# Side chains at a nanobody interface with a phosphate-binding protein

The target was the phosphate ABC transporter substrate-binding protein of Pseudoalteromonas, possibly a single domain of it: MKNFTKAIFLFSFIIPTSFAQENIWVITQKLSSEIKLSKQEVRQIYLGININLTDTITSSATTLSSSHQIRSIFNAQVIGLTESRLQSYWAHMRFSGRTKPPKEYPTINSLLKHLEATKGSIGYVPADTELPDNLIVIYPEN

The starting nanobody, numbered sequentially along its chain, was: QVQLVETGGGLVQPGGSLRLSCTASGFTSDDNYETWYRQAPGKQRELVAVIIDDIGFTNYTDSVRGRFTISRDNTKNMVYLQMNSLKPEDTAVYYCNVSRNKSWGQGTQVTVSS

This is the structural model for those sequences.
Amino acid sequence: MKNFTKAIFLFSFIIPTSFAQENIWVITQKLSSEIKLSKQEVRQIYLGININLTDTITSSATTLSSSHQIRSIFNAQVIGLTESRLQSYWAHMRFSGRTKPPKEYPTINSLLKHLEATKGSIGYVPADTELPDNLIVIYPEN
Amino acid sequence: QVQLVETGGGLVQPGGSLRLSCTASGFTSDDNYETWYRQAPGKQRELVAVIIDDIGFTNYTDSVRGRFTISRDNTKNMVYLQMNSLKPEDTAVYYCNVSRNKSWGQGTQVTVSS
């Protein structure tokens, strides 16, 4: 068991390298209009700038717990910040209580359940995740 | 020791413009972001704008969004706050800062008089 884990490190094998090399999907509930976000818009949402998804629905960001591997990949690939920089940013960003860090979920399944239940909530998953029918991919744009 | 110097304040009429400048020295710049704050008389200092230049990110408090622009000139190590469509409510002492630094410069006074 331990040796097998080290062999995984050593091979360079390629433990679900698809996981380490795949794009991240940013997702939300289906709404009345088609919604696509640029990388910069996703970055804005996750750093505390709300975006109107419809005339009546404003974005609210969700994230995985700080120890989750997918969170590290999302932060590096999409936000462009390490966990340490992100936590430093939020420690100083207190815009009159209007700007809140994303709500944290311990698992992908718990995040998906929240997204299904809450219009305007935005989350992320690995590309190729099986999504519930009422969730759509809004980033990448294509 | 970080040293912060703010300049560019002054007296301006409503609807006018000013550009504030900030120099920060004595500071390790790795993994940092820059900020502007303001403090009106009798009020707490409030965050106005933030820039994380290496990822192209800026953010503003709601009352200045669309009127103020934070920017950085990496060749001069300068941070700016371009303030357009100024209102009397923007009257304050403006301070810049850098991440993790807890001391403040003298600030620069902006007065918008009707």

All structures and binding outcomes described here were computed, not measured.

## The CDR3 edge

In the first mutant, p.Arg100Gly appeared to leave predicted affinity much higher. The binder's Arg100 had only grazed target Ser88. Glycine made no lasting contact, while binder Val50 gained packing against target Tyr89. Removing a long, charged side chain that did little may have let the rest of the surface settle. This mutant became the template, the design on which further swaps were made.

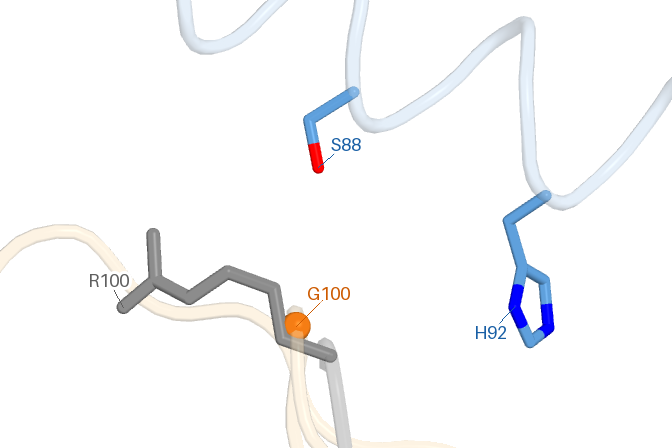
The p.Arg100Gly swap near target Ser88 and His92, with the old side chain gray, the new one orange and target residues blue. In every panel, a dashed line is a polar contact in that particular model; the discussion ignores those that don't recur across predictions.

## The aromatic residues of CDR2 and CDR1

Of the template and the p.Phe57Lys mutant, the better predicted binder was the template, by a wide margin. In CDR2, Phe57 had rested against target Leu47, Ile49 and Tyr89. With lysine, no reliable pose emerged. A flexible, charged side chain was probably a poor substitute for a ring on this hydrophobic patch.

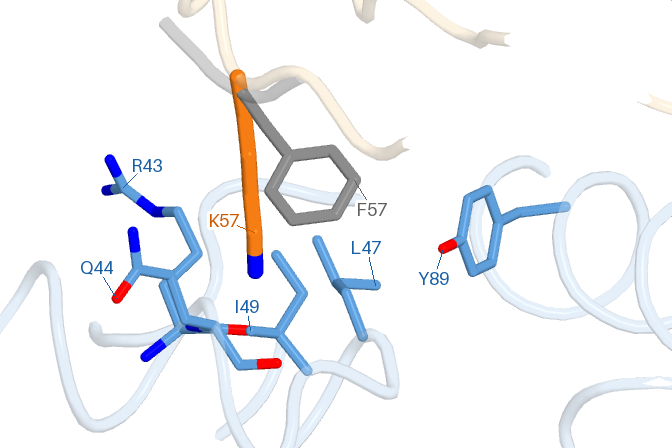
The p.Phe57Lys mutant laid onto the template's pose, with target Leu47, Ile49 and Tyr89.

Predicted binding with p.Tyr33Gly worsened sharply. Tyr33 of CDR1 had lain against target Ser88, Tyr89 and His92 and hydrogen-bonded to the Ser88 backbone. The glycine mutant could not be placed with confidence, suggesting that this helical face needed a substantial side chain to cover it.

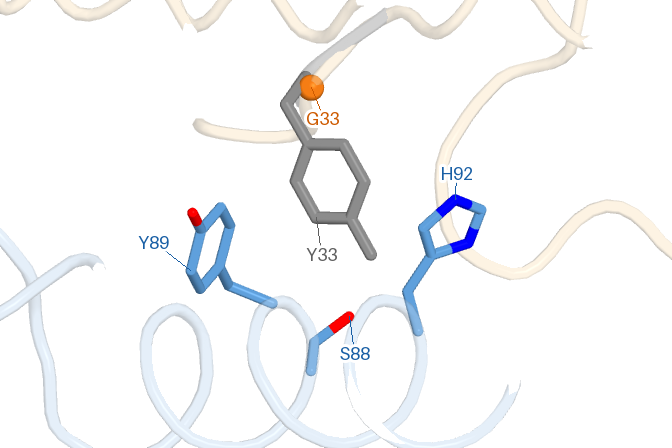
The p.Tyr33Gly mutant laid onto the template's pose, with target Ser88, Tyr89 and His92.

## Around the target's Tyr89 and His92

The p.Ile52Tyr swap seemed to lower predicted affinity. Ile52 of CDR2 had touched target Leu81 and Tyr89; tyrosine kept both and also reached Arg85. Binder Asn59 gained a hydrogen bond to Tyr89, but binder Tyr33 lost its hold on Ser88 and its packing on Tyr89. The larger ring may have crowded out a useful neighbour.

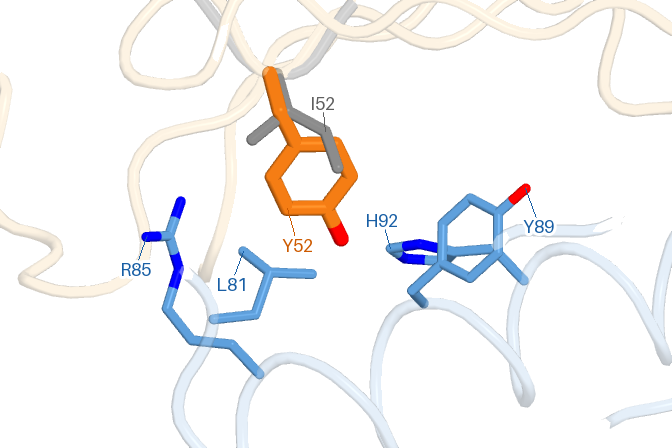
The p.Ile52Tyr swap beside target Leu81, Arg85, Tyr89 and His92.

Between the template and p.Thr35Ile, the prediction favored neither. Both threonine and isoleucine packed against target His92 from this CDR1 position. Binder Asp31 and Tyr33 gained hydrogen bonds, while Tyr33 and Tyr37 lost packing on His92 and Val50 lost it on Tyr89. These shifts may have cancelled out, and the template kept threonine.

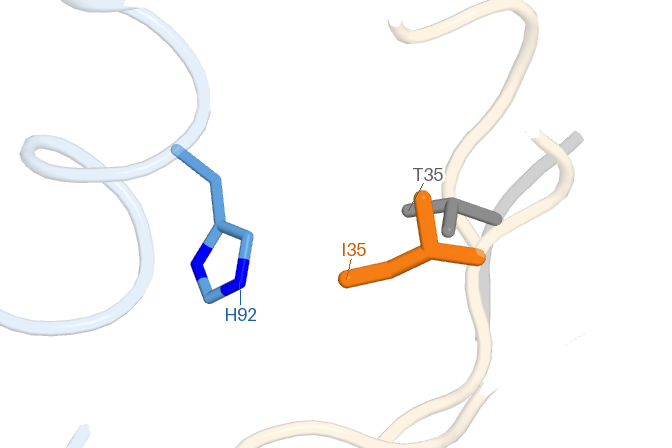
The p.Thr35Ile swap beside target His92.

## CDR2 and the target surface near Arg43 and Ile49

Modelled binding with p.Phe57Met weakened. Methionine retained the contact with target Leu47, but lay against Arg43 and Gln44 instead of Ile49 and Tyr89. Binder Tyr33 and Ile55 gained hydrogen bonds, yet hydrophobic character alone apparently could not replace the ring's coverage of the patch.

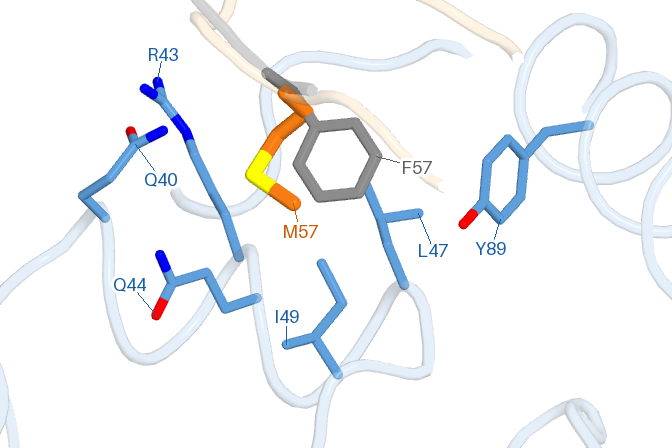
The p.Phe57Met swap among target Arg43, Gln44, Leu47, Ile49 and Tyr89.

With p.Ile55Leu, expected affinity fell a long way. Leucine touched target Arg43, Gly80 and Leu81 just as isoleucine had, but the binder's backbone hydrogen bond from this position to Arg43 disappeared. Isoleucine branches at the β-carbon, next to the backbone, and leucine one carbon further out. That early branch may have helped hold the loop in a shape suited to bonding.

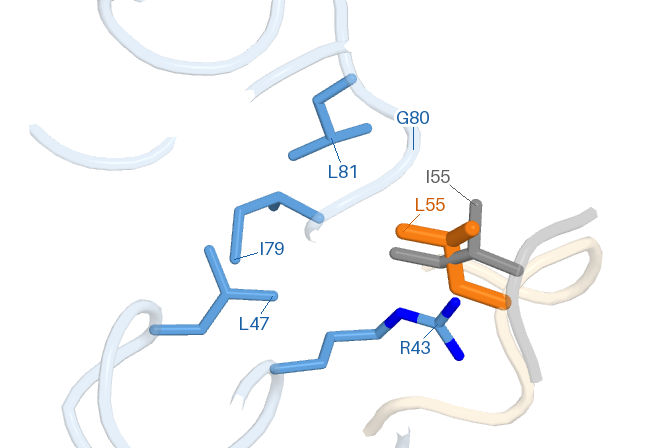
The p.Ile55Leu swap beside target Arg43, Gly80 and Leu81.

Set against p.Asn59Gln, the template was predicted to be the better binder. Asn59 of CDR2 had packed on target Ile49. Glutamine did so too and added a hydrogen bond to the backbone of target Leu47. However, the binder's Thr35 and its own Leu47 lost contact with target His92, so the longer amide may have nudged the interface out of register.

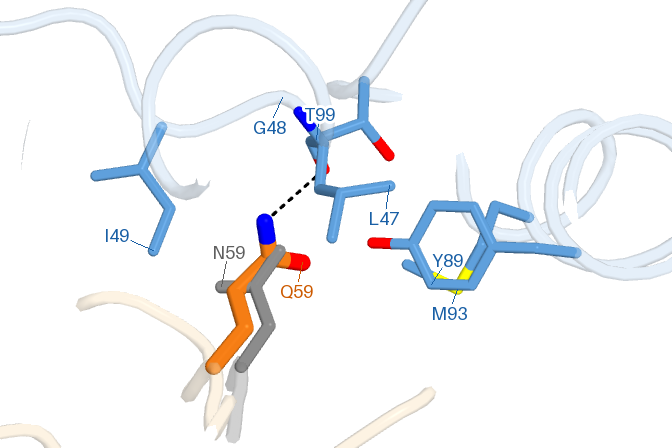
The p.Asn59Gln swap near target Leu47, Ile49 and Tyr89.

Computed binding with p.Phe57Leu deteriorated greatly. Leucine touched target Arg43 and Leu47 but, like methionine, missed Ile49 and Tyr89. New hydrogen bonds from binder Tyr33 and Asn59 did not make up the difference. Together, the swaps at position 57 suggested a need for the breadth and reach of an aromatic ring.

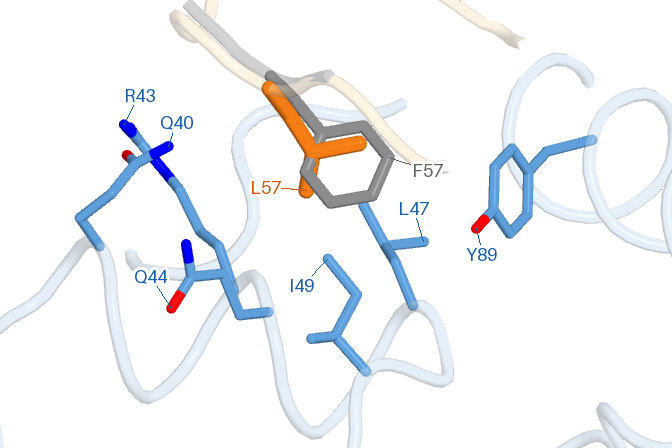
The p.Phe57Leu swap among target Arg43, Leu47, Ile49 and Tyr89.

## Loop positions 32 and 53

It seemed that p.Asn32Tyr left predicted affinity lower. Asn32 of CDR1 had merely brushed target Arg85, and tyrosine did no more. Binder Asp31 gained a salt bridge to Arg85 and Tyr33 gained hydrogen bonds, while Val50 lost its contact with target Tyr89. These changes did not clearly explain the decline.

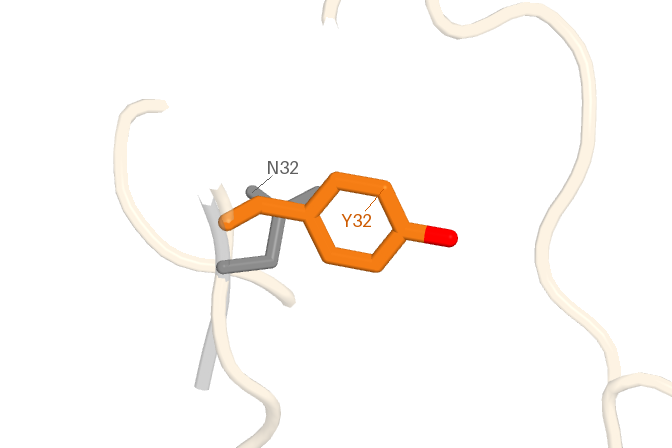
The p.Asn32Tyr swap, with no target residue near enough to be drawn.

Of the template and p.Asp53Pro, the template was by far the stronger binder in the prediction. Neither residue at this CDR2 position made steady contact with the target, yet binder Thr35 and Tyr37 lost their hold on target His92. Proline restricts the backbone and lacks an amide hydrogen, so it may have altered the loop and, through it, the seating of the nanobody.

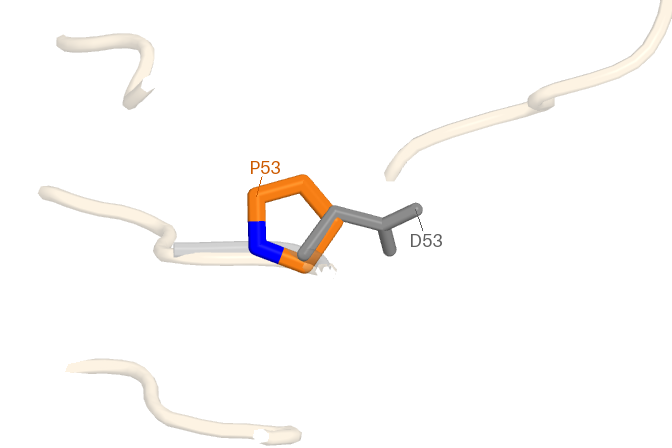
The p.Asp53Pro swap, with no target residue within drawing range.

Predicted binding with p.Asn32Phe improved. Where asparagine had skimmed target Arg85, phenylalanine packed against Leu81, Arg85 and Ser88. Binder Ser29 gained a backbone hydrogen bond to Arg85, and Tyr33 moved its packing from target Ser88 and His92 to Met93. Tyrosine differs from phenylalanine only by a hydroxyl, which was perhaps too bulky or too costly to bury in this spot. The mutant became the new template.

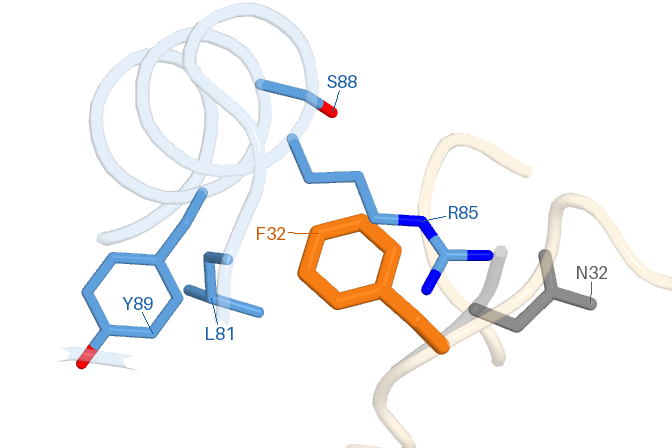
The p.Asn32Phe swap beside target Leu81, Arg85, Ser88 and Tyr89.

## The flanks of Phe57

The p.Asn59Thr swap appeared to reduce modelled affinity. In this template Asn59 touched target Ile49 and Phe95, whereas threonine kept only Ile49. Binder Tyr33 and Tyr37 gained contacts with target His92, but packing on Met93, Phe95 and Arg43 was lost elsewhere. Since glutamine had also fared worse, asparagine's particular length and shape seemed to suit this position.

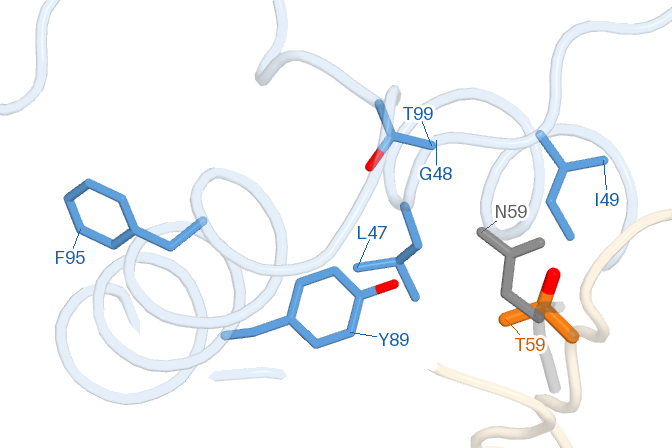
The p.Asn59Thr swap near target Ile49, Tyr89 and Phe95.

Neither the template nor p.Ile55Val stood out as the better predicted binder. Valine lost the contact with target Leu81, but still packed on Arg43 and Gly80 and preserved the backbone hydrogen bonds to Gln40 and Arg43. Valine is also β-branched, which supported the idea that branching mattered more here than size. Isoleucine stayed in the template.

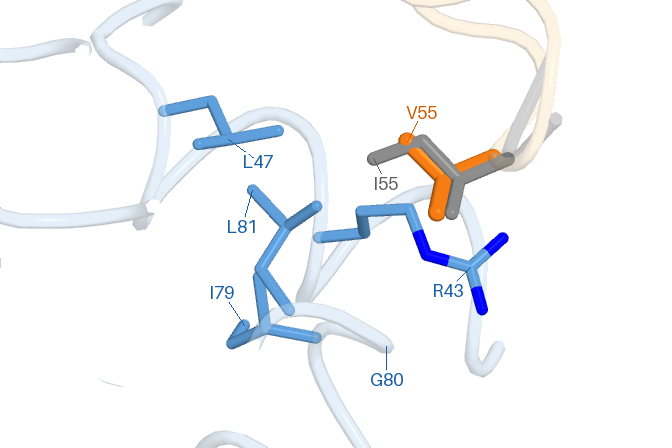
The p.Ile55Val swap beside target Arg43, Gly80 and Leu81.

## CDR1 against the target helix

Expected binding with p.Tyr33Met strengthened. In this template, Tyr33 hydrogen-bonded to target His92 and touched Met93. Methionine packed on Tyr89 and His92 instead, and the pose shifted. Binder Asp30 formed a salt bridge with target Arg85, and Thr35 and Tyr37 engaged His92, while the Ser29 bond and the binder's Leu47 and Val50 contacts with target Phe95 were lost. A flexible hydrophobic chain may have supplied the bulk that glycine lacked while fitting better beside Phe32. This swap was kept.

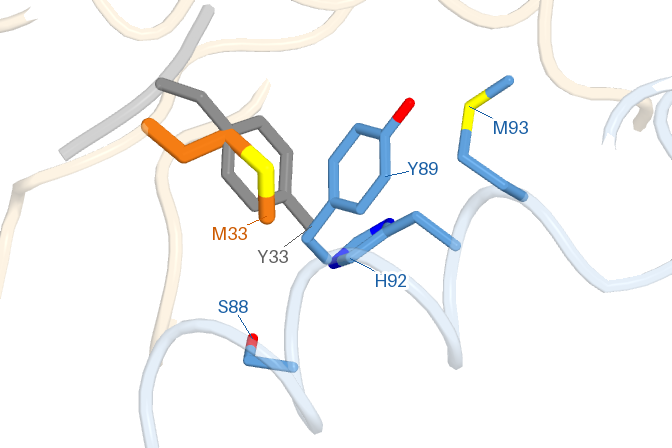
The p.Tyr33Met swap beside target Ser88, Tyr89, His92 and Met93.

## The whole interface

The best design was p.Asn32Phe + p.Tyr33Met + p.Arg100Gly. It was predicted to bind far better than the starting nanobody, and its interface was modelled with confidence: QVQLVETGGGLVQPGGSLRLSCTASGFTSDDFMETWYRQAPGKQRELVAVIIDDIGFTNYTDSVRGRFTISRDNTKNMVYLQMNSLKPEDTAVYYCNVSGNKSWGQGTQVTVSS

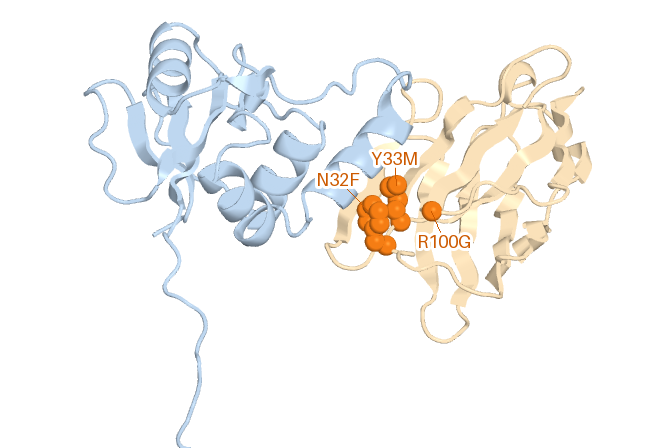
The final complex, with the target pale blue, the binder pale orange and the side chains that differ from the start as orange spheres.

The predictions favored hydrophobic side chains of well-matched shape. In CDR1, that meant phenylalanine at 32 against target Leu81, Arg85 and Ser88, and methionine at 33 against Tyr89 and His92. In CDR2, it meant isoleucine at 52 on target Leu81, a β-branched residue at 55 with backbone bonds to Gln40 and Arg43, and phenylalanine at 57 spanning Leu47, Ile49 and Tyr89.

Polar contacts surrounded this core. Binder Asn59, preferred over glutamine and threonine, bonded to target Tyr89. Binder Asp30 paired with target Arg85, Tyr37 bonded to His92, and Thr61 and Asp62 met the loop carrying Ser96 and Arg98, although none of these binder residues was varied.

The predictions weighed against tyrosine at binder positions 32 and 52, glycine at 33, proline at 53, leucine at 55, and lysine, methionine or leucine at 57, and they preferred glycine to arginine at 100. Extra hydrogen bonds often appeared in mutants predicted to bind less well, so the results favored preserving close packing and loop shape over simply adding polar contacts.